The target is a DUF6508 domain-containing protein from Acetoanaerobium, possibly just one domain of it.

Target sequence: MNNKDKKQLLINLHVPNTEYKHEVFYKALQEMDDLIGDYSKYFIDMDVDKALELTATANYELCCALLTLTLREDYWSEGSFEERYKAGQIMDIVNRMIELLE

The binder is an antibody Fv, numbered sequentially along each chain.

Starting sequences: VH: EVQLVESGAEVKKPGSSVKVSCMASGGTSNTYLDSWVRQAPGQGLEWMGGIIPIYGRTNYAQKFQGRVTITADASTSTVYMELSSLRSEDTAVYYCARESLPVPPIQATEPEDVWGQGTTVTVSS VL: QSALTQPASLSGSPGQSITISCSGSSSNVGYIAFVSWYQQHPGKAPKLIIYDVSNRPSGVSDRLSGSKSGTTASLTISGLQAEDEADYYCSSEDVDFKPVFGGGTKLTVL

Computed backbone of the complex, before any changes:
């Protein structure tokens, strides 16, 4: 998928009247081929909250790793993805990715 | 390196339950998923469920929801799988497997993925 | 039914390269970013040979390599040897990160 199509797909995640589920973000990253299987290499000795502080200055690959991390966090901490979405942390990553594709 | 040793073979009647144990030794990982995977004769691998002991978090495959219970006993480093309401199609080898989970804070170590020897469970009248 | 599709069997001659495919569905399961590959010899437990698509654990031969493209992961075995004759399973995770196994591929070395 080229950068123009990726950018549009990320922009489409801003649908204000759609109930969000983690599946929507998972499938978006999957379609873009941006799920980072070895994301753990970016977050040595830091917890999820510390990792999310990197968002503002992250490059595109690190943003993909942050999204993959938050999606997978829900596996061991049920409900965490929705909580981070409501806190604006998920869309902060998405917005950074859109900025980096411009 | 962790080693996983399972309990011995079982012969069961339809309608009964079986409880298989998996004892870990030698490992140092604190965050891992302990899974149960079965394999019927001549068939493929089928994930049944797993437990993340440090979080007490269990997950089950939809097919086994309501029939399988997975528990852990940290004092003996043992994980248990109990399958109830046994049928002839439950005849299989039951493996326990441990894999490292990439749960932050991340350690800079090679992930572990280790399997027990398998426990044969035969369900016959 | 497996959500990860593998060919049921493949064969190759000693010294050749063989590629085993593992395809997922984009709508249900096909989360191949976390693909692992397992080798199982008769009567033995499965052994992890590839994790995170392309990484080899210590002690696994560099003749084995993994890759992906789209919703398809591939295991390539180069320089085929008799010891490579085994069943091979791909594994991934669904959208809820529950493990899923492919149906398995019986590899015969002639």
């Amino acid at each position: 998928m080229n950068n123009k199509d990726k950018k549009q797909l990320l922009i489409n995640l801003h649908v204000p009247n759609t109930e969000y589920k983690h599946e929507v973000f998972y499938k978006a990253l999957q379609e873009m081929d941006d799920l980072i299987g070895d994301y753990s290499k970016y977050f040595i000795d830091m917890d999820v909250d510390k990792a999310l502080e990197l968002t503002a200055t992250a490059n595109y690959e690190l943003c993909c790793a942050l999204l993959t991390l938050t999606l997978r966090e829900d596996y061991w901490s049920e409900g965490s993805f929705e909580e981070r979405y409501k806190a604006g942390q998920i869309m902060d990553i998405v917005n950074r990715m859109i900025e980096l594709l411009e | 390196e962790v080693q996983l040793v399972e309990s011995g073979a079982e012969v069961k009647k339809p309608g009964s339950s079986v409880k298989v144990s998996c004892m870990a030794s030698g490992g140092t990982s604190n965050t891992y998923l302990d899974s149960w995977v079965r394999q019927a004769p001549g068939q493929g691998l089928e994930w049944m469920g797993g437990i993340i002991p440090i979080y007490g978090r269990t997950n089950y495959a939809q097919k086994f929801q309501g029939r399988v219970t997975i528990t852990a006993d940290a004092s003996t480093s043992t994980v248990y799988m109990e399958l109830s309401s046994l049928r002839s199609e439950d005849t299989a080898v039951y493996y326990c497997a441990r894999e490292s989970l990439p749960v932050p804070p991340i350690q800079a170590t090679e992930p572990e993925d280790v399997w027990g020897q398998g426990t044969t469970v035969t369900v016959s009248s | 039914q497996s959500a990860l599709t593998q060919p049921a069997s493949l064969s190759g001659s000693p010294g050749q390269s063989i590629t085993i495919s593992c395809s997922g569905s984009s709508s249900n399961v096909g989360y191949i970013a976390f693909v692992s590959w397992y080798q199982q010899h008769p009567g033995k437990a499965p052994k992890l040979i590839i994790y995170d698509v392309s990484n080899r654990p210590s002690g696994v031969s560099d003749r084995l390599s993994g890759s992906k493209s789209g919703t398809t992961a591939s295991l390539t075995i180069s320089g085929l040897q008799a010891e490579d004759e085994a069943d091979y399973y791909c594994s991934s995770e669904d959208v809820d990160f529950k493990p899923v196994f492919g149906g398995g591929t019986k590899l015969t070395v002639l």

The site combines helix residues such as Y26, R72, Y75 and W76 with loop residues such as G37, D38 and M46. Binder residues are always marked heavy or light; unmarked residues belong to the target. All structures and outcomes here are computed predictions, untested by experiment. Each trial edits the best design so far, the incumbent.

## Trial 1: Both chains

Heavy T31I, heavy P111Y, heavy D113H and light F97Y are predicted to improve binding and are carried forward. Light F97 rests against Y26, L71, R72 and Y75. The tyrosine keeps the R72 and Y75 packing and adds a hydrogen bond to R72, a plausible benefit of its hydroxyl. The heavy positions make no steady target contact before or after, but indirect contributions remain possible.

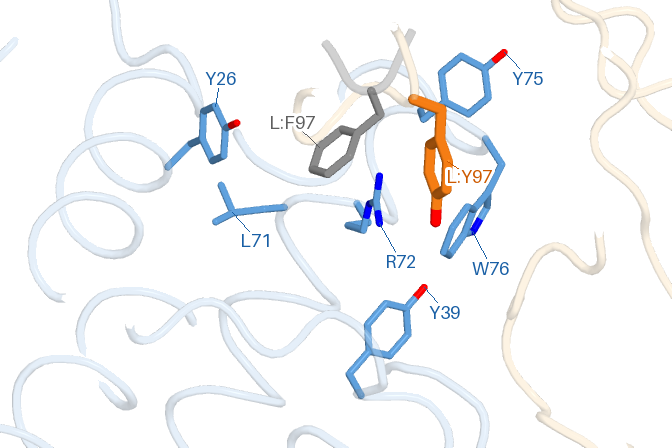
Light F97Y, old side chain gray and new orange, with target residues including R72 and Y75 in blue. Only one of the repeated predictions is pictured each time, with dashes for its possible hydrogen bonds; the text goes by what most predictions agree on, which may be fewer bonds.

## Trial 2: CDR-H2 and CDR-H3

With heavy R57L and heavy P104A, the design is far less likely to bind, by the model, and the incumbent stays. Heavy R57 forms a salt bridge with E78 and a hydrogen bond to the Y75 backbone, neither of which a leucine side chain can supply. Heavy P104 sits against D47, V48, L69 and W76. The variant cannot be placed reliably, so its contacts are unknown.

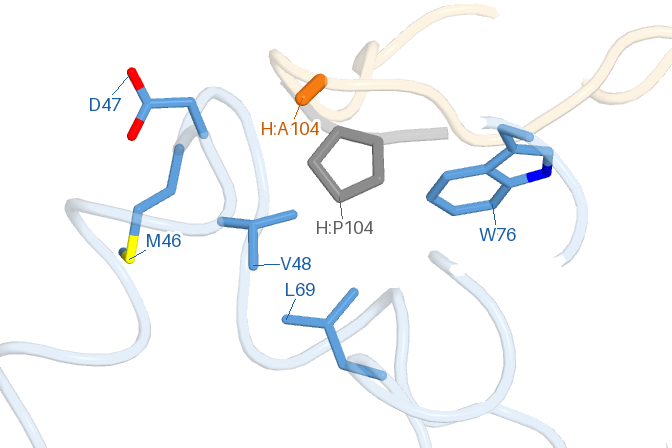
Heavy P104A with D47, V48, L69 and W76.

## Trial 3: Three loops

Heavy V103I, light Y31W, light V95T and light Y97G make the modelled interface deteriorate sharply and are dropped. Glycine removes light Y97's packing and hydrogen bond with R72, while light T95 meets E23 instead of Y26, L71 and R72. Light W31 trades Q30 and E31 for Y26, and heavy I103 keeps W76. The loosened hold around R72 is a likely cause.

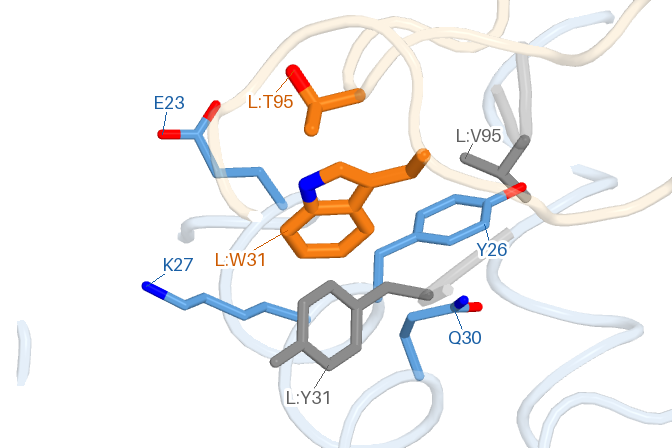
Light V95T and light Y31W near E23, Y26 and Q30, with the old binder laid onto the new pose.

## Trial 4: Heavy 55 and 104

Heavy Y55K and heavy P104G improve the modelled interface, giving a new incumbent. The lysine replaces ring packing on W76 with a hydrogen bond to its backbone. The glycine gives up proline's packing and only grazes M46 and D47, but nearby heavy I106 gains packing and a backbone hydrogen bond with M46. A smaller, more flexible residue may let the loop settle differently, though neither edit is tested alone.

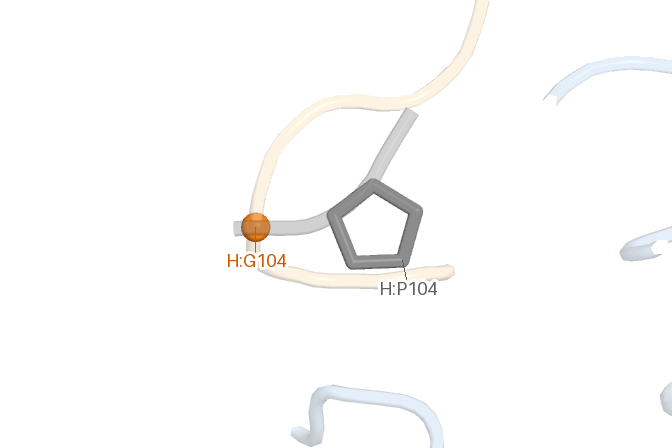
Heavy P104G, with the old binder laid onto the new pose.

## Trial 5: CDR-H3 and the light loops

Heavy I106V, light Y31M, light S54K and light V95I are predicted to impair binding severely and are discarded. Heavy I106 nestles among S40, F43, M46, D47, V48 and L69; valine, just one carbon smaller, holds no steady contact. Light S54's hydrogen bond to D38 gives way to a lysine near the similarly positive K41. Both losses look costly, whereas light M31 lies against Q30 and light I95 keeps E23 and Y26, though without the backbone bond to H22.

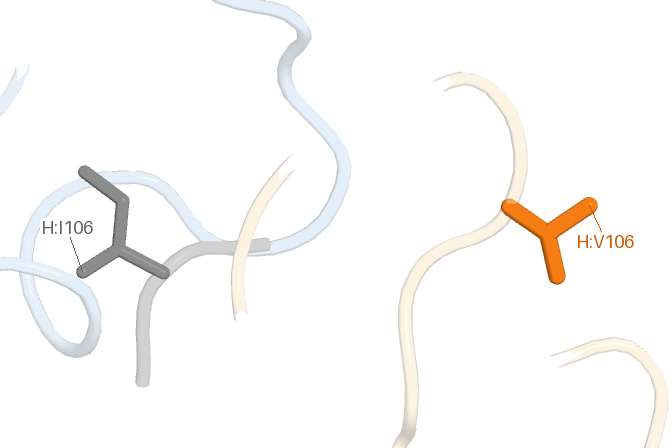
Heavy I106V, with the old binder superimposed on the new pose.

## Trial 6: Light 30 and 53

The model finds binding less likely with light G30W and light V53E, so the incumbent stands. Light G30's backbone hydrogen bond to Q30 disappears, and the tryptophan finds no lasting partner. Light E53 gains a hydrogen bond to the G37 backbone but brings negative charge close to D38, which may outweigh that gain.

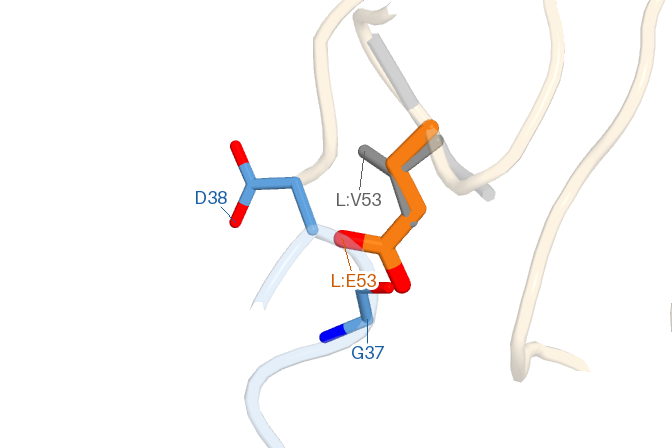
Light V53E beside G37 and D38.

## Trial 7: Across the light chain

Under light N28V, light I32F, light D52Y and light V95L, the modelled interface deteriorates, and none is kept. Light Y52 lies against G37 and D38 but forfeits the aspartate's salt bridge with R72. Light L95 only brushes H22, losing valine's packing on E23 and Y26. The other two edits remove only marginal contact with Q30, so they probably matter less.

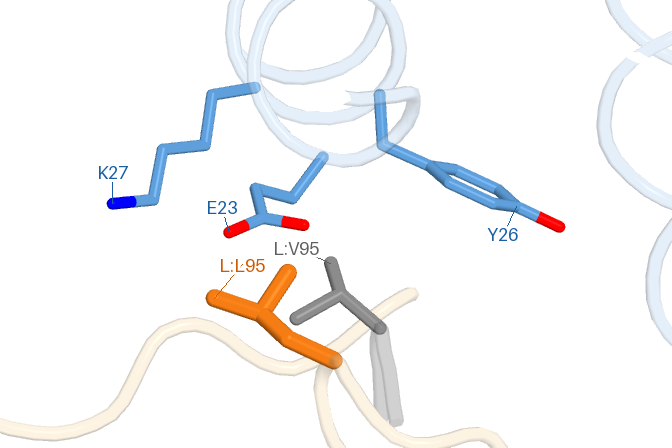
Light V95L near E23, Y26 and K27.

## Trial 8: Four loops

Heavy G104F, light V29Y, light V53P and light D94Q are predicted to impair binding, leaving the incumbent in place. The phenylalanine recovers the earlier proline's contacts, yet heavy I106 loses M46, D47 and V48. This suggests that the two side chains compete for one surface. The edited light positions also lose their modest contacts with Q30, G37 and Y26.

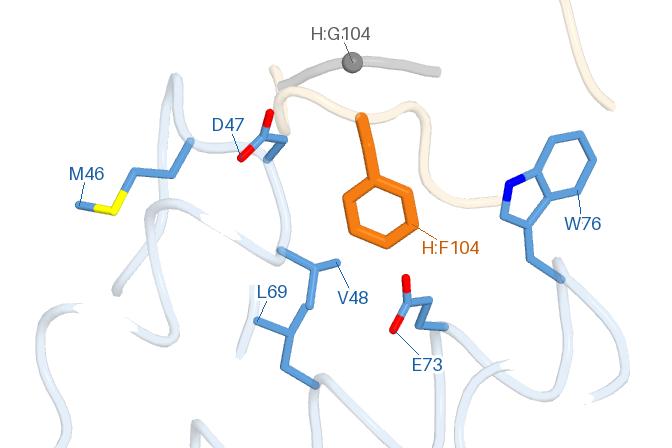
Heavy G104F among D47, V48, L69 and W76.

## Trial 9: Heavy 55 and 102

Heavy K55Y and heavy P102L make binding far less likely, by the model, and are rejected. Both new side chains lean on W76, as the proline does, but the lysine's hydrogen bond to that residue's backbone is gone. Hydrogen bonds from light S54 to D38 and light N55 to S40 also vanish, hinting at a shift that reaches across both chains.

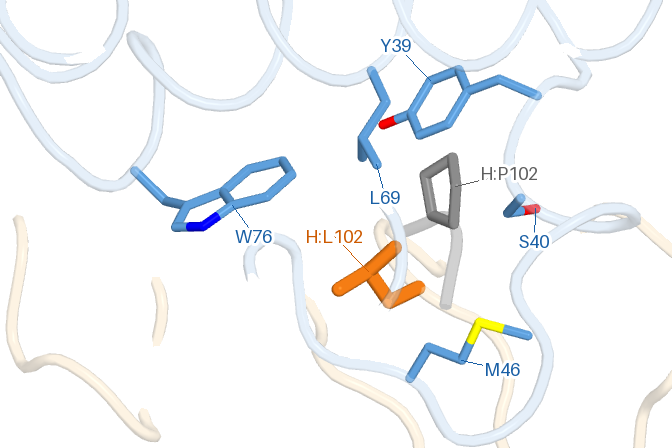
Heavy P102L near Y39, L69 and W76, with the old binder laid onto the new pose.

## Trial 10: CDR-L1 and CDR-L2

With light A33W, light F34A, light D52N and light V53N, the modelled interface deteriorates greatly, and the incumbent remains. Light F34 spans G37, Y39, T68 and R72, and alanine reaches none of them. Light W33 extends beyond L35 to Y26, T68 and R72, apparently without compensating. Light N52 loses the R72 salt bridge and light N53 scarcely meets G37, so the missing ring may be only part of the cause.

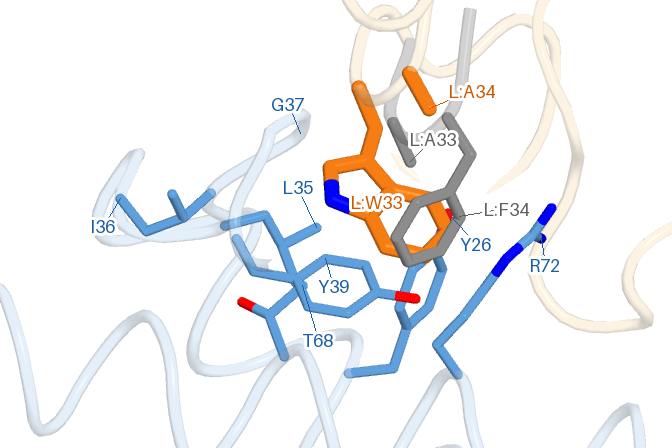
Light A33W and light F34A with L35, Y39, T68 and R72.

## Trial 11: Heavy loops and light 54

Heavy K55V, heavy P102N, heavy A108K and light S54K are predicted to impair binding greatly and are set aside. In the incumbent, heavy K55 and heavy P102 engage W76, light S54 bonds to D38, and heavy A108 has no steady partner. The model yields no trustworthy arrangement for the variant, so new contacts cannot explain the result.

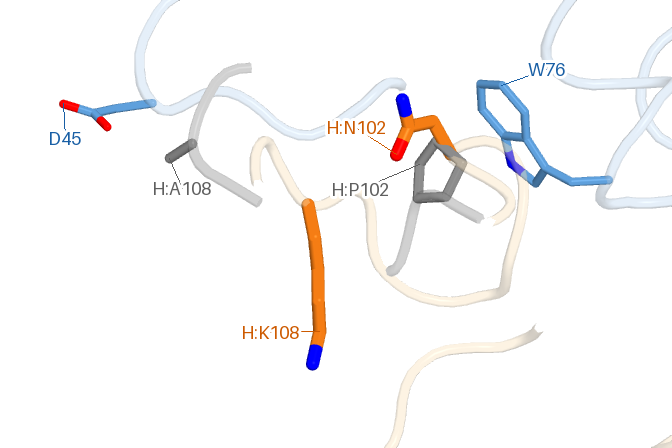
Heavy P102N and heavy A108K near D45 and W76, with the variant laid onto the earlier design's pose.

## Trial 12: Heavy 33 and light 95

Heavy L33G and light V95I leave the design less likely to bind, by the model, and are not retained. Glycine removes the leucine's packing against Y75. Light I95 covers H22, E23 and Y26 but lacks valine's backbone hydrogen bond to H22. Uncovering part of Y75 is a plausible cost, although the edits are not separated.

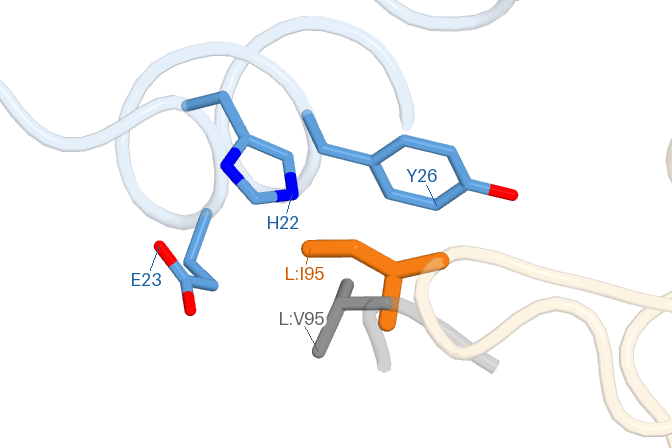
Light V95I beside H22, E23 and Y26.

## Trial 13: Neighbours in CDR-L1

With light N28D and light V29P, the modelled interface improves, and this design becomes the incumbent. Both original residues merely skim Q30. Light D28 now forms a salt bridge with K27, and both touches and hydrogen-bonds to Y26, suggesting a well-placed complementary charge. Light P29 makes no steady contact but may help by stiffening the loop.

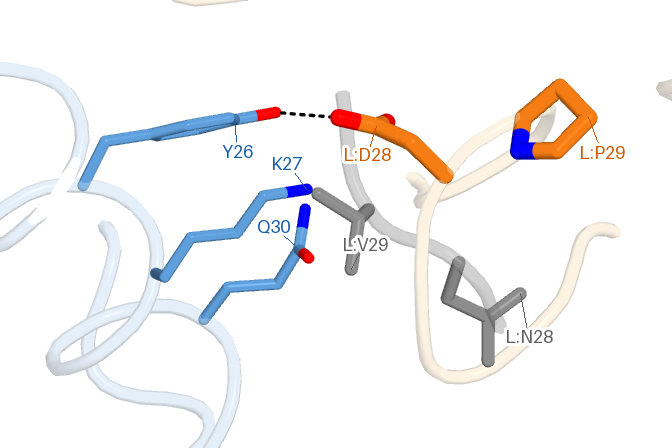
Light N28D and light V29P near Y26, K27 and Q30.

## Trial 14: Heavy 102 and light 34

Heavy P102F and light F34Q are predicted to impair binding sharply, so both are dropped. Light Q34 keeps G37 and hydrogen-bonds to R72, but loses the ring's packing on Y39 and T68. Heavy F102 adds L69 to its W76 contact, while heavy I106 loses M46, D47 and V48. Added bulk in this loop again seems to displace the isoleucine.

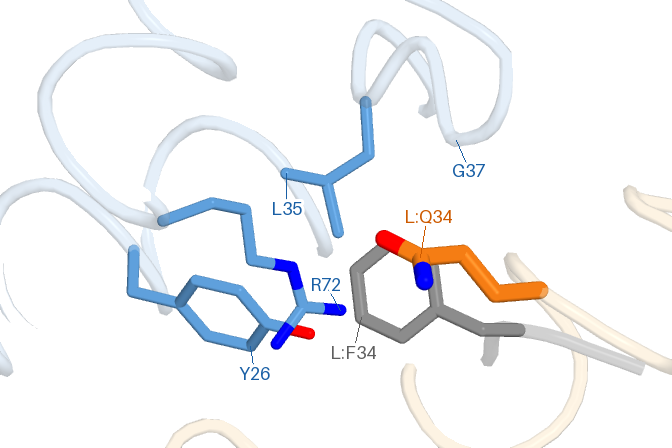
Light F34Q near G37 and R72, with the old binder superimposed on the new pose.

## Trial 15: Light 52 and 54

Light D52H and light S54E make binding less likely, by the model, and the incumbent holds. The histidine settles on G37, replacing the aspartate's now faint contacts with G37, D38, S40 and R72. Where serine just reaches D38, glutamate places a like charge beside it, so repulsion is a reasonable explanation.

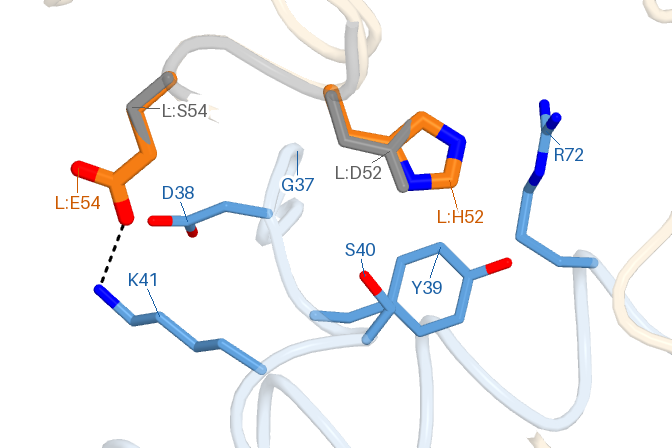
Light D52H and light S54E with G37, D38, K41 and R72.

## What the target wants

The best design carries the edits of trials 1, 4 and 13 and is predicted to be far more likely to bind than the start.

Final sequences: VH: EVQLVESGAEVKKPGSSVKVSCMASGGTSNIYLDSWVRQAPGQGLEWMGGIIPIKGRTNYAQKFQGRVTITADASTSTVYMELSSLRSEDTAVYYCARESLPVGPIQATEYEHVWGQGTTVTVSS VL: QSALTQPASLSGSPGQSITISCSGSSSDPGYIAFVSWYQQHPGKAPKLIIYDVSNRPSGVSDRLSGSKSGTTASLTISGLQAEDEADYYCSSEDVDYKPVFGGGTKLTVL

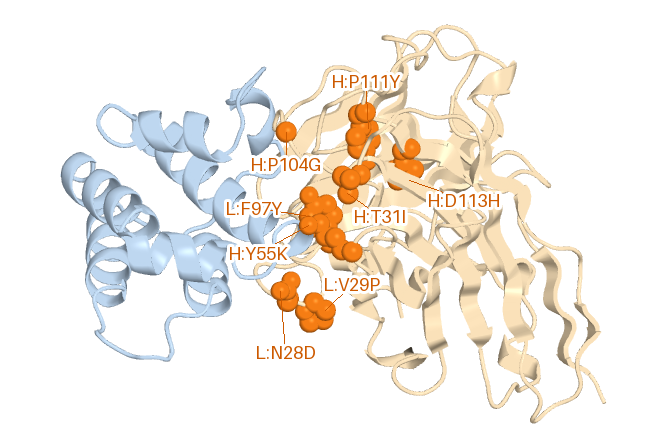
The final complex, target pale blue and binder pale orange, with side chains that differ from the start as orange spheres.

Because edits come in groups, single-position preferences are inferences. The predictions favor isoleucine at heavy 106, against F43, M46, V48 and L69, with compact neighbours: proline at heavy 102 and glycine at heavy 104. They favor aromatic rings at light 34 and light 97 around R72, which pairs with light E93, and valine at light 95 against Y26 and L71.

Around Y75 and W76, the model prefers hydrophobic packing from heavy L33 and long hydrogen-bond donors, heavy K55 and heavy R57, that reach the target's backbone. An acidic residue at light 28 suits K27.

The predictions argue against crowding heavy I106, removing the light-chain rings around R72, or placing acids near D38 and lysine near K41.